# Designing a minibinder for a Bacillota DNA-binding protein

The target is a DNA-binding protein from Bacillota, or possibly one domain of it: MNLENTPDSIKKQYQALLDLMNKNPNSYSVSVTEAAKVLGMDVECLKAAAYQGRCPFAIGGDNGALTNRFTKIPKLAFWNFLNQNYTFQ

The starting minibinder is: SSRAELNAIVRRLERRLREKQRQFQRRYDAIMAARRRARSSAERRAADRLKRRYQRDRGDEFDQVMGEAQEEYAREMARSQ

Folding the sequences together gives this model.
């Protein structure tokens, strides 16, 4: 990604993404809280989207009824999703 | 193109994880059915042990699928250099 001609808000998001990818190098996933922060989303909105199948990079599931759901976000899927969004023509 | 291959790797990862999640959902449902039928503290504790094992196995299997995809992605990145 060439950052010279990129708006400042996009540069900040890209740097936050890089920091997140490097934070826990032995992990294959990122926390839903950290991913929501990078995206500028409400954590509960991201969890709901994942559970409903509306989030391509996240897997939602049950550890119980609706009160005990989990969200799995692979680093690779999150990285690939955002890198496609940073491409400028 | 290398970009198309990288995207294909990620789509396979997402598909495999959803397949794994469906398999795990069936296992979880069976454990909770057994827990609902429990009539003693001992039976409830046995179901809770199965639930904890299920959570560990799910984590391990997700990690395996994600790790294989990261290795495949890294190899494709190296080939394009």
């Amino acid at each position: 990604m060439n950052l010279e001609n990129t708006p400042d808000s996009i540069k900040k998001q890209y740097q936050a993404l890089l920091d997140l990818m490097n934070k826990n190098p032995n992990s294959y996933s990122v926390s839903v809280t950290e991913a929501a922060k990078v995206l500028g989303m409400d954590v509960e909105c991201l969890k709901a989207a994942a559970y409903q199948g509306r989030c391509p990079f996240a897997i939602g599931g049950d550890n119980g009824a609706l009160t005990n759901r989990f969200t799995k976000i692979p680093k690779l899927a999150f990285w690939n999703f955002l890198n496609q969004n940073y491409t400028f023509q | 193109s290398s970009r198309a291959e990288l995207n294909a790797i990620v789509r396979r990862l997402e598909r495999r994880l959803r397949e794994k999640q469906r398999q795990f959902q069936r296992r979880y449902d069976a454990i909770m059915a057994a827990r609902r039928r429990a009539r003693s503290s001992a039976e409830r504790r046995a179901a809770d042990r199965l639930k904890r094992r299920y959570q560990r196995d799910r984590g391990d299997e997700f990690d395996q699928v994600m790790g294989e995809a990261q290795e495949e992605y890294a190899r494709e990145m190296a080939r394009s250099q």

Every structure and every change in binding described here comes from prediction rather than measurement.

## The binder's second helix

Does Tyr73Phe affect how the binder holds the target? It seems to: predicted binding weakens. Both rings rest against the target's Leu76, and the substitution removes only a hydroxyl. Farther away, the binder's Arg18 and Tyr28 lose some hydrogen bonds to the target's backbone. The hydroxyl may be useful, though the local contacts don't show why. The starting design remains the current lead.

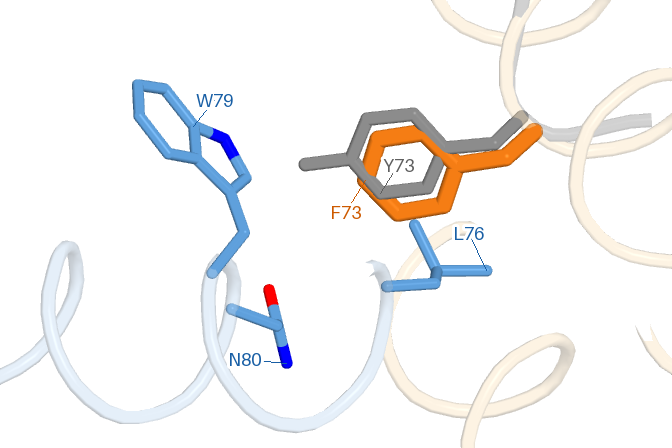
Tyr73Phe, with the old side chain in gray, the new one in orange, and the target's Leu76, Trp79 and Asn80 in blue. Only one of the repeated predictions is pictured each time, with dashes for its possible hydrogen bonds; the description keeps to bonds found in a majority of the models.

Does Lys51Arg + Tyr73Lys make a better binder? No, this mutant is predicted to bind worse. The binder's Lys51 only grazes the target's Asn63 and Asn68, and arginine finds no lasting partner. Lys73 still reaches the target's Leu76, but a flexible, charged chain is probably a poorer cover for leucine than an aromatic ring.

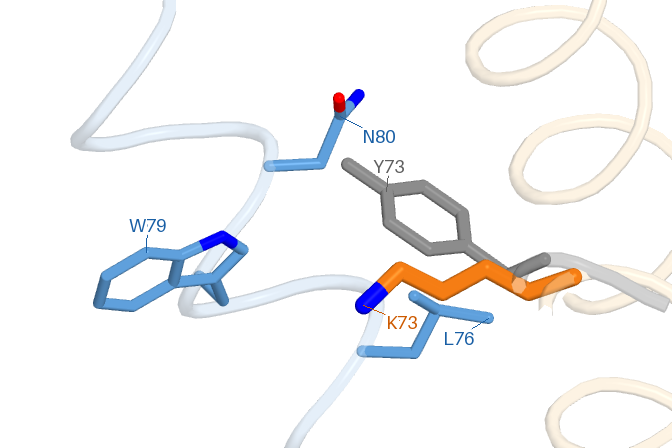
Tyr73Lys beside the target's Leu76, Trp79 and Asn80.

Where does Gln55Leu + Arg58Val stand against the current lead? Far behind it in predicted binding. Leu55 picks up a contact with the target's Ala65, where glutamine hardly met the target. However, the binder's Arg58 hydrogen-bonds to the target's Asn63 and lies against its Phe70, and the much shorter valine does neither. That lost reach is a plausible cause, although the two substitutions can't be separated.

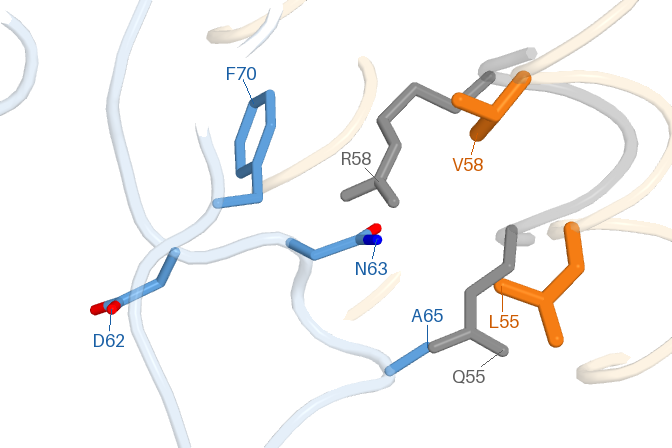
Gln55Leu + Arg58Val near the target's Asp62, Asn63, Ala65 and Phe70.

## Around the target's Ile59, Phe70 and Leu76

True or false: Gln21Lys boosts affinity? False; computed affinity drops. On the binder's first helix, Gln21 sits against the target's Ile59 and Phe70, both in strands. Lysine keeps Ile59 and adds a hydrogen bond to the backbone of the target's Gly60, but leaves Phe70. The binder's nearby Arg18 also loses its bonds to the target's backbone, so the new bond apparently fails to cover the losses.

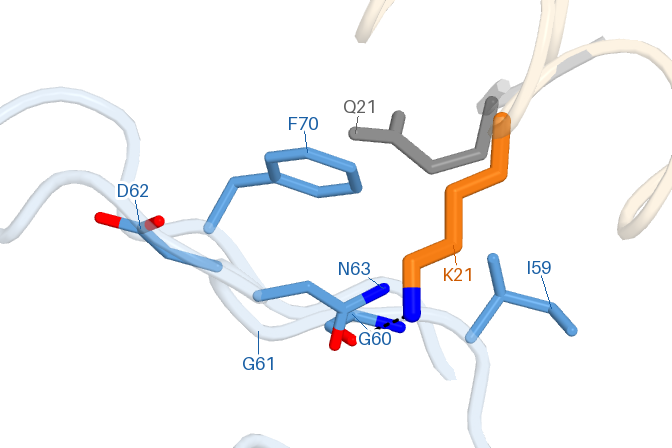
Gln21Lys with the target's Ile59 through Asn63 and Phe70.

Is Gln21Met + Arg58Thr worse at binding than the current lead? Yes, far worse in the prediction. Both original side chains touch the target's Phe70, and Arg58 also bonds to the target's Asn63. The mutant can't be placed reliably on the target, so its new contacts are unknown. Disturbing two partners of the same ring may be too much.

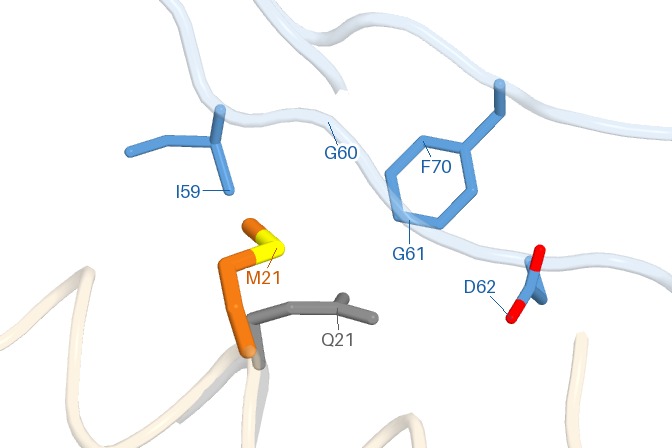
Gln21Met, laid onto the earlier design's pose, near the target's Ile59 through Asp62 and Phe70.

Would Ala69Val + Tyr73Met hurt the binder's grip? Yes, it is expected to weaken it severely. In the current lead, Ala69 brushes the target's Leu76 and Tyr73 leans on it. This mutant also lacks a trustworthy bound structure. It gives up an aromatic ring and puts a branched valine, a poorer helix former than alanine, into the second helix; either could contribute.

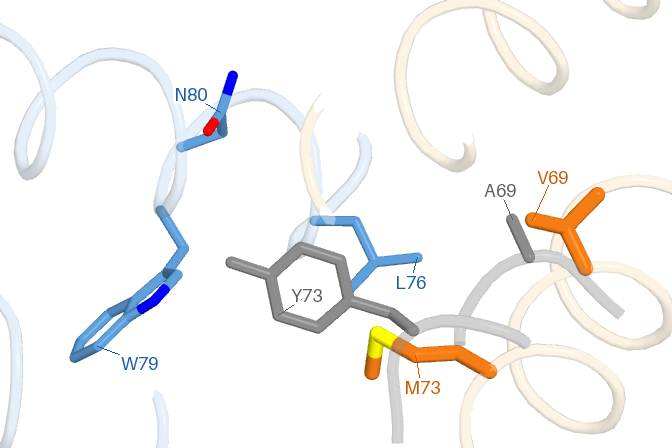
Ala69Val + Tyr73Met with the target's Leu76, Trp79 and Asn80.

## The target's Pro74 patch and surrounding loops

Does Glu14Phe + Tyr28Phe change how the binder binds? It seems to: predicted binding improves. The binder's Glu14 touches only the target's Ala77, whereas Phe14 also reaches Phe57, Ala58 and Pro74, a nonpolar patch that should suit a ring better than a carboxylate. At binder position 28, hydrogen bonds to the backbone of the target's Asn63 and Gly64 give way to packing against Thr67 and Asn68. The binder's Tyr54 and Arg58 also gain bonds to that Asn68.

Covering the patch is an attractive explanation, but neither substitution is tested alone. Both carry forward as the current lead.

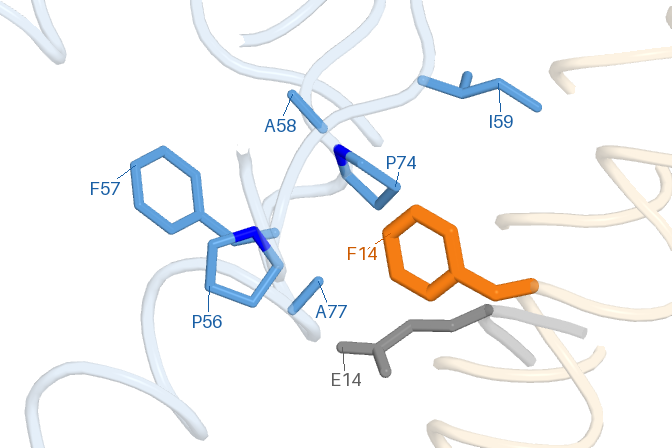
Glu14Phe among the target's Pro56 through Ile59, Pro74 and Ala77.

Does Met66Lys tighten binding? No, the modelled binding is weaker. From the second helix, Met66 spans the target's Tyr28, Ser29 and Pro74. Lysine stays against that tyrosine and hydrogen-bonds to the serine, but loses the proline. A hydrogen bond probably doesn't repay the lost packing and the cost of bringing a charge into this spot.

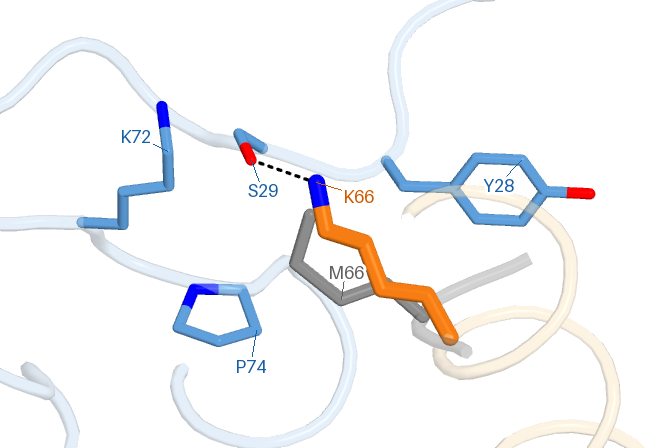
Met66Lys beside the target's Tyr28, Ser29, Lys72 and Pro74.

Where does Phe28Ser land relative to the current lead? About level in predicted binding. The ring's contacts with the target's Thr67 and Asn68 disappear, while serine nestles against Gly64 and Leu66 and bonds to the backbone of Ala65 and Leu66. The binder's Ile31 and Met32 also meet that leucine. This stretch of the target seems to accept either arrangement, and the current lead keeps Phe28.

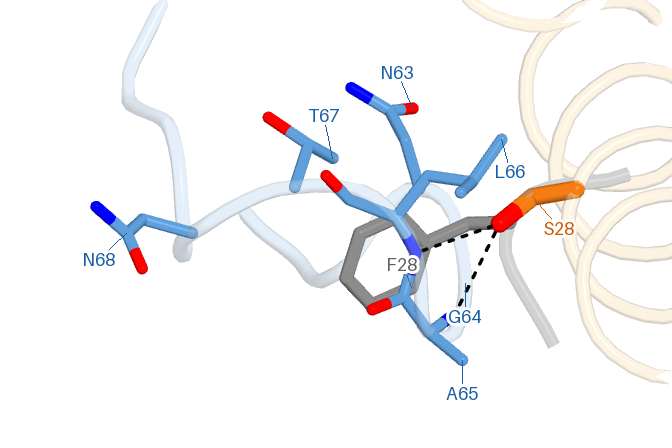
Phe28Ser alongside the target's Asn63 through Asn68.

Is it true that Ile9Pro + Asp63Arg raises affinity? No; predicted affinity falls. Binder position 63 touches the target's Tyr28 with either charge. Ile9 has no stable target contact, and proline there only skims the target's Leu76. Proline may distort the first helix, since it lacks a backbone hydrogen-bond donor, but the charge reversal could matter too. Elsewhere, the binder's Tyr73 loses the packing and hydrogen bond it has with the target's Asn80 in the current lead.

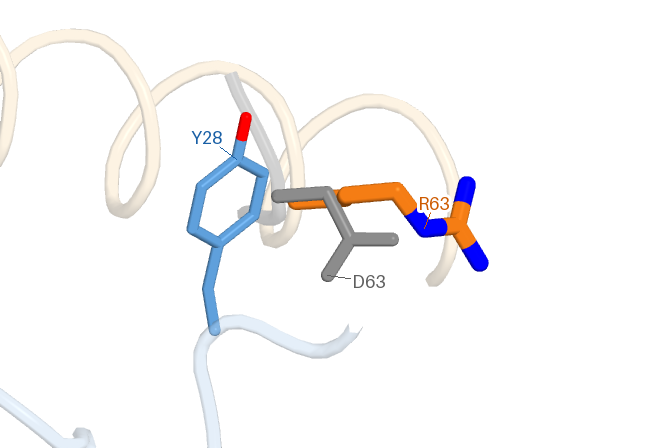
Asp63Arg next to the target's Tyr28.

Is Met66Leu + Ala69Asp a poorer binder than the current lead? Yes, it is predicted to be. Leu66 keeps the target's Tyr28 and Pro74 but misses Ser29, which the longer methionine reaches. Asp69, like alanine, scarcely meets the target's Leu76, yet it brings a charge close to that greasy side chain. Either the altered shape or the charge could be responsible.

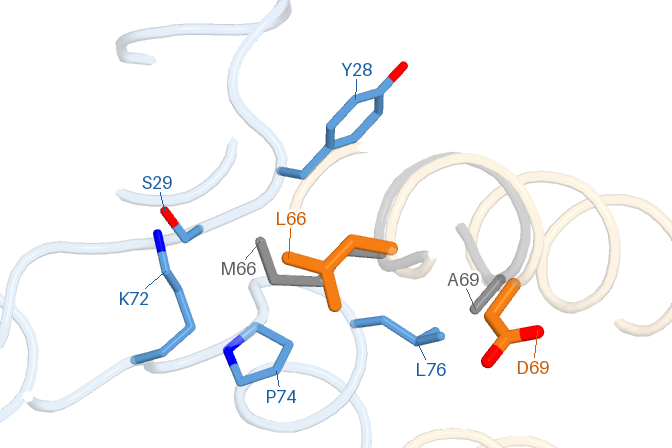
Met66Leu + Ala69Asp with the target's Tyr28, Ser29, Lys72, Pro74 and Leu76.

## Along the binder's first helix

Would Val10Trp + Gln21Leu loosen the binder's hold? Yes, computed binding drops sharply. Val10 fits against Leu76, Ala77 and Asn80 on a target helix, and tryptophan retains only Ala77. The binder's Asn7 also loses its hydrogen bonds to the target's Asn80 and Gln84, as though the bulky ring pushes the helices apart. Leu21 keeps the target's Ile59 and Phe70 and meets Gly60 and Gly61, but cannot make glutamine's bond to the Gly60 backbone, so it may share the blame.

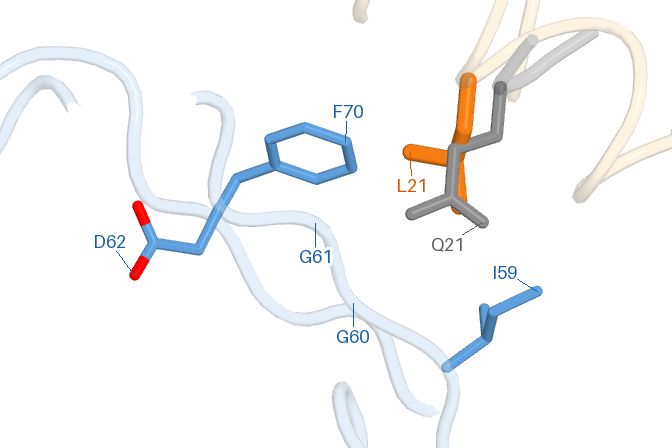
Gln21Leu near the target's Ile59 through Asp62 and Phe70.

Does Leu17Val + Arg18Tyr make a difference? It seems to: predicted binding is far weaker. Leu17 and Arg18 both rest on the target's Ile59 in the current lead. No dependable complex emerges for the mutant, so its contacts can't explain the result. A shorter branched side chain beside a rigid ring may simply fit that isoleucine badly.

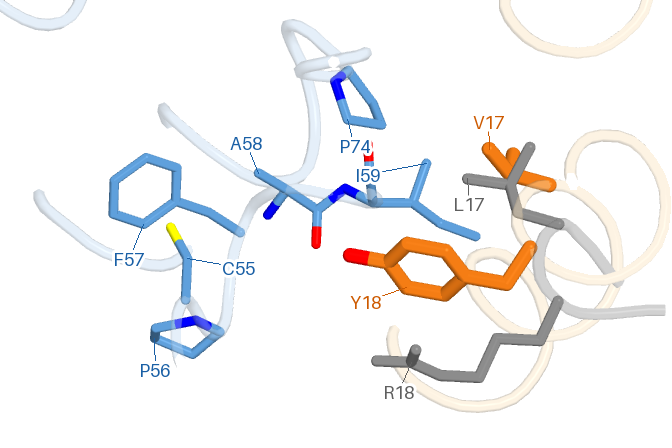
Leu17Val + Arg18Tyr, laid onto the earlier design's pose, with the target's Cys55 through Ile59 and Pro74.

Does Arg3Met improve binding? No, it stays about the same in the prediction. Near the binder's N-terminus, Arg3 hydrogen-bonds to the target's Asn80 and lies along Gln84. Methionine keeps only the Gln84 contact, which suggests that this peripheral hydrogen bond contributes little. Arg3 stays.

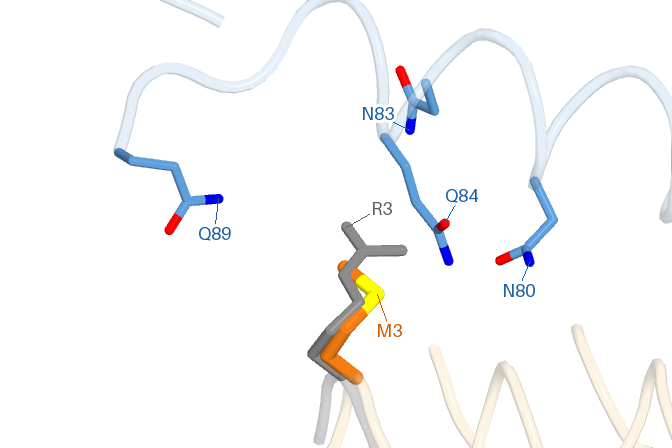
Arg3Met beside the target's Asn80, Asn83, Gln84 and Gln89.

How does Leu17Lys + Phe28Tyr compare with the current lead? Its predicted binding trails far behind. Lys17 still touches the target's Ile59, and the restored tyrosine meets the target's Thr67 and Asn68 just as phenylalanine does. The binder's Gln21 slips off Ile59, but the contacts hardly account for so large a drop. One possibility is the cost of stripping water from a lysine placed against a hydrophobic surface.

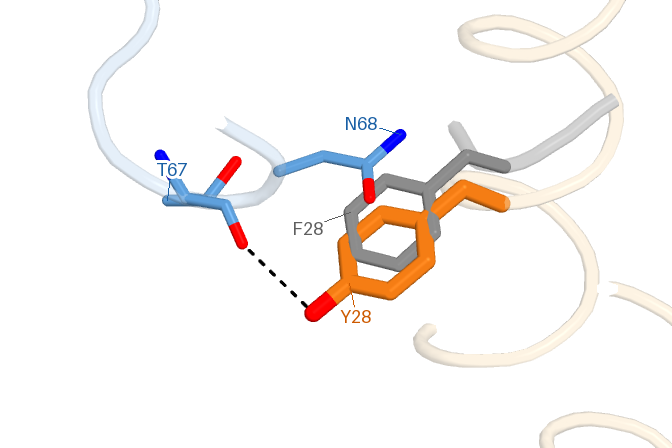
Phe28Tyr with the target's Thr67 and Asn68.

## The target's Asn68 and the edges of the interface

True or false: Tyr54Leu increases affinity? True, predicted affinity rises. Tyr54, on the binder's second helix, hydrogen-bonds to the target's Asn68, while leucine makes no persistent target contact. The binder's Arg58 also loses its bond to Asn68, and its Gln21 lets go of the target's Ile59 and Gly60. These losses don't explain a gain; perhaps leucine, a good helix former, steadies the binder itself. This mutant becomes the current lead.

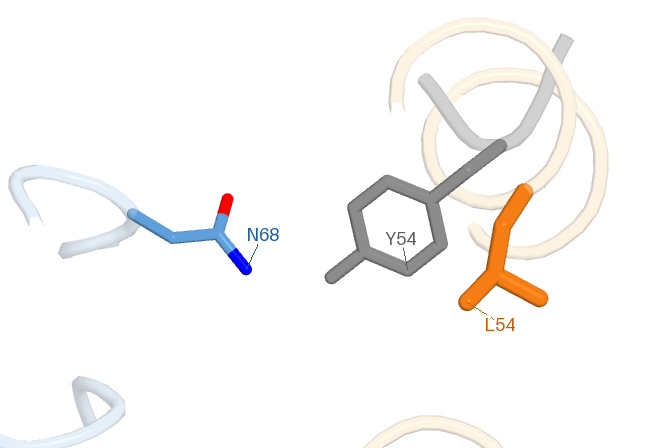
Tyr54Leu near the target's Asn68.

Is Gln21Lys + Gln25Asp worse at binding than the current lead? No, the two are predicted to be comparable. Gln21 now touches only the target's Phe70, and lysine adds Ile59 and Gly61. Asp25 meets the target's Asn63 and bonds to Asn68, where glutamine made only glancing contact. Lysine's earlier penalty doesn't show here, possibly because the aspartate one turn away balances its charge, or because the surrounding design has changed. Neither substitution is kept.

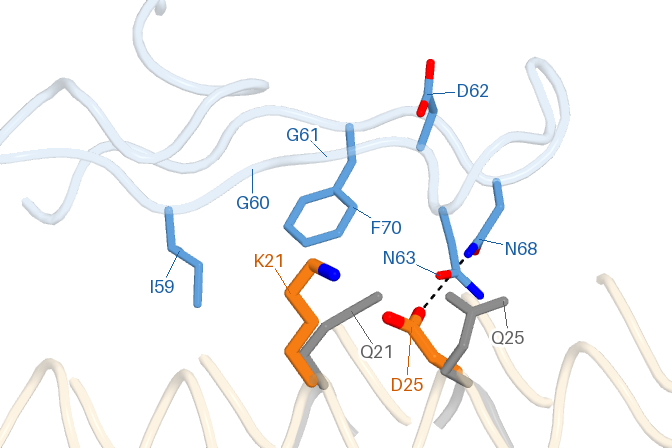
Gln21Lys + Gln25Asp with the target's Ile59 through Asn63, Asn68 and Phe70.

Would Arg3Gln + Gly59Asp weaken the binder's grip? No, binding is expected to hold steady. Gln3 preserves the hydrogen bond to the target's Asn80 and adds contact with Gln84. Binder position 59 has no consistent partner as glycine or aspartate, so little changes at the interface. The current lead stays as it is.

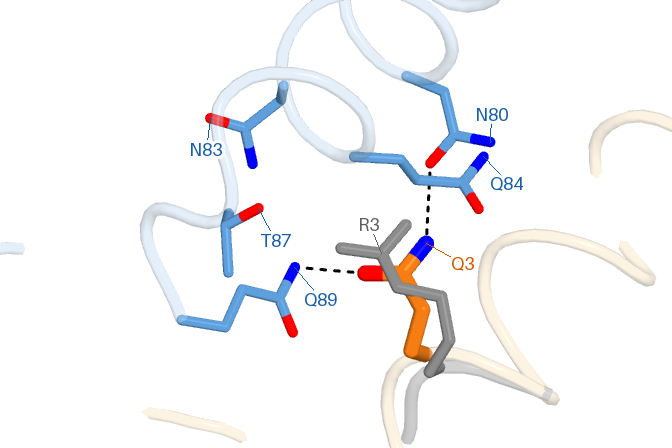
Arg3Gln beside the target's Asn80, Asn83, Gln84, Thr87 and Gln89.

## The whole interface

The best design overall carries Glu14Phe + Tyr28Phe + Tyr54Leu and is predicted to bind better than the starting design, with a confidently modelled interface.

Its sequence is: SSRAELNAIVRRLFRRLREKQRQFQRRFDAIMAARRRARSSAERRAADRLKRRLQRDRGDEFDQVMGEAQEEYAREMARSQ

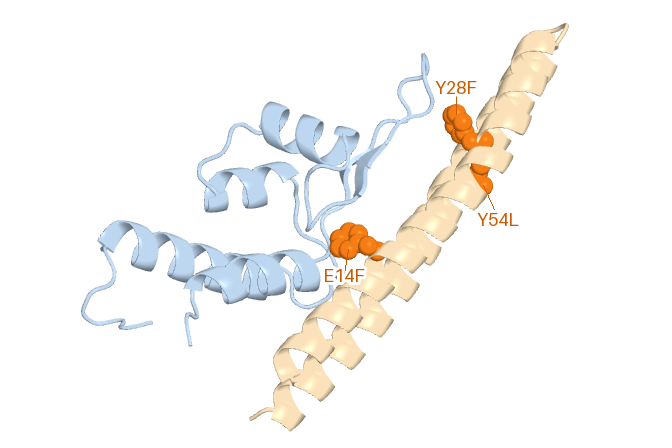
The final complex, with the target in pale blue, the binder in pale orange, and side chains that differ from the start as orange spheres.

The predictions favor a binder that covers the target's nonpolar surface with well-fitted side chains. On the first helix, that means compact Val10 against the target's Leu76 and Ala77, aromatic Phe14 on the patch around Phe57 and Pro74, and Leu17 and the long chain of Arg18 over Ile59. On the second, flexible Met66 spans the target's Tyr28, Ser29 and Pro74, while Tyr73 covers Leu76 and Trp79 and, like the binder's Asn7, hydrogen-bonds to the target's Asn80. The binder's Gln21, long Arg58 and aromatic Phe62 surround the target's Phe70.

The edges look more forgiving. Binder position 3 accepts arginine, methionine or glutamine, position 28 accepts phenylalanine or serine, and position 54 does better with leucine than with a hydrogen-bonding tyrosine.

Single substitutions argue against lysine at binder position 66, phenylalanine at 73 and, in the starting design, lysine at 21. With less certainty, because the evidence comes from pairs, the predictions also favor avoiding a short side chain at 58, a bulky one at 10, a charge at 17 or 69, and proline within the first helix.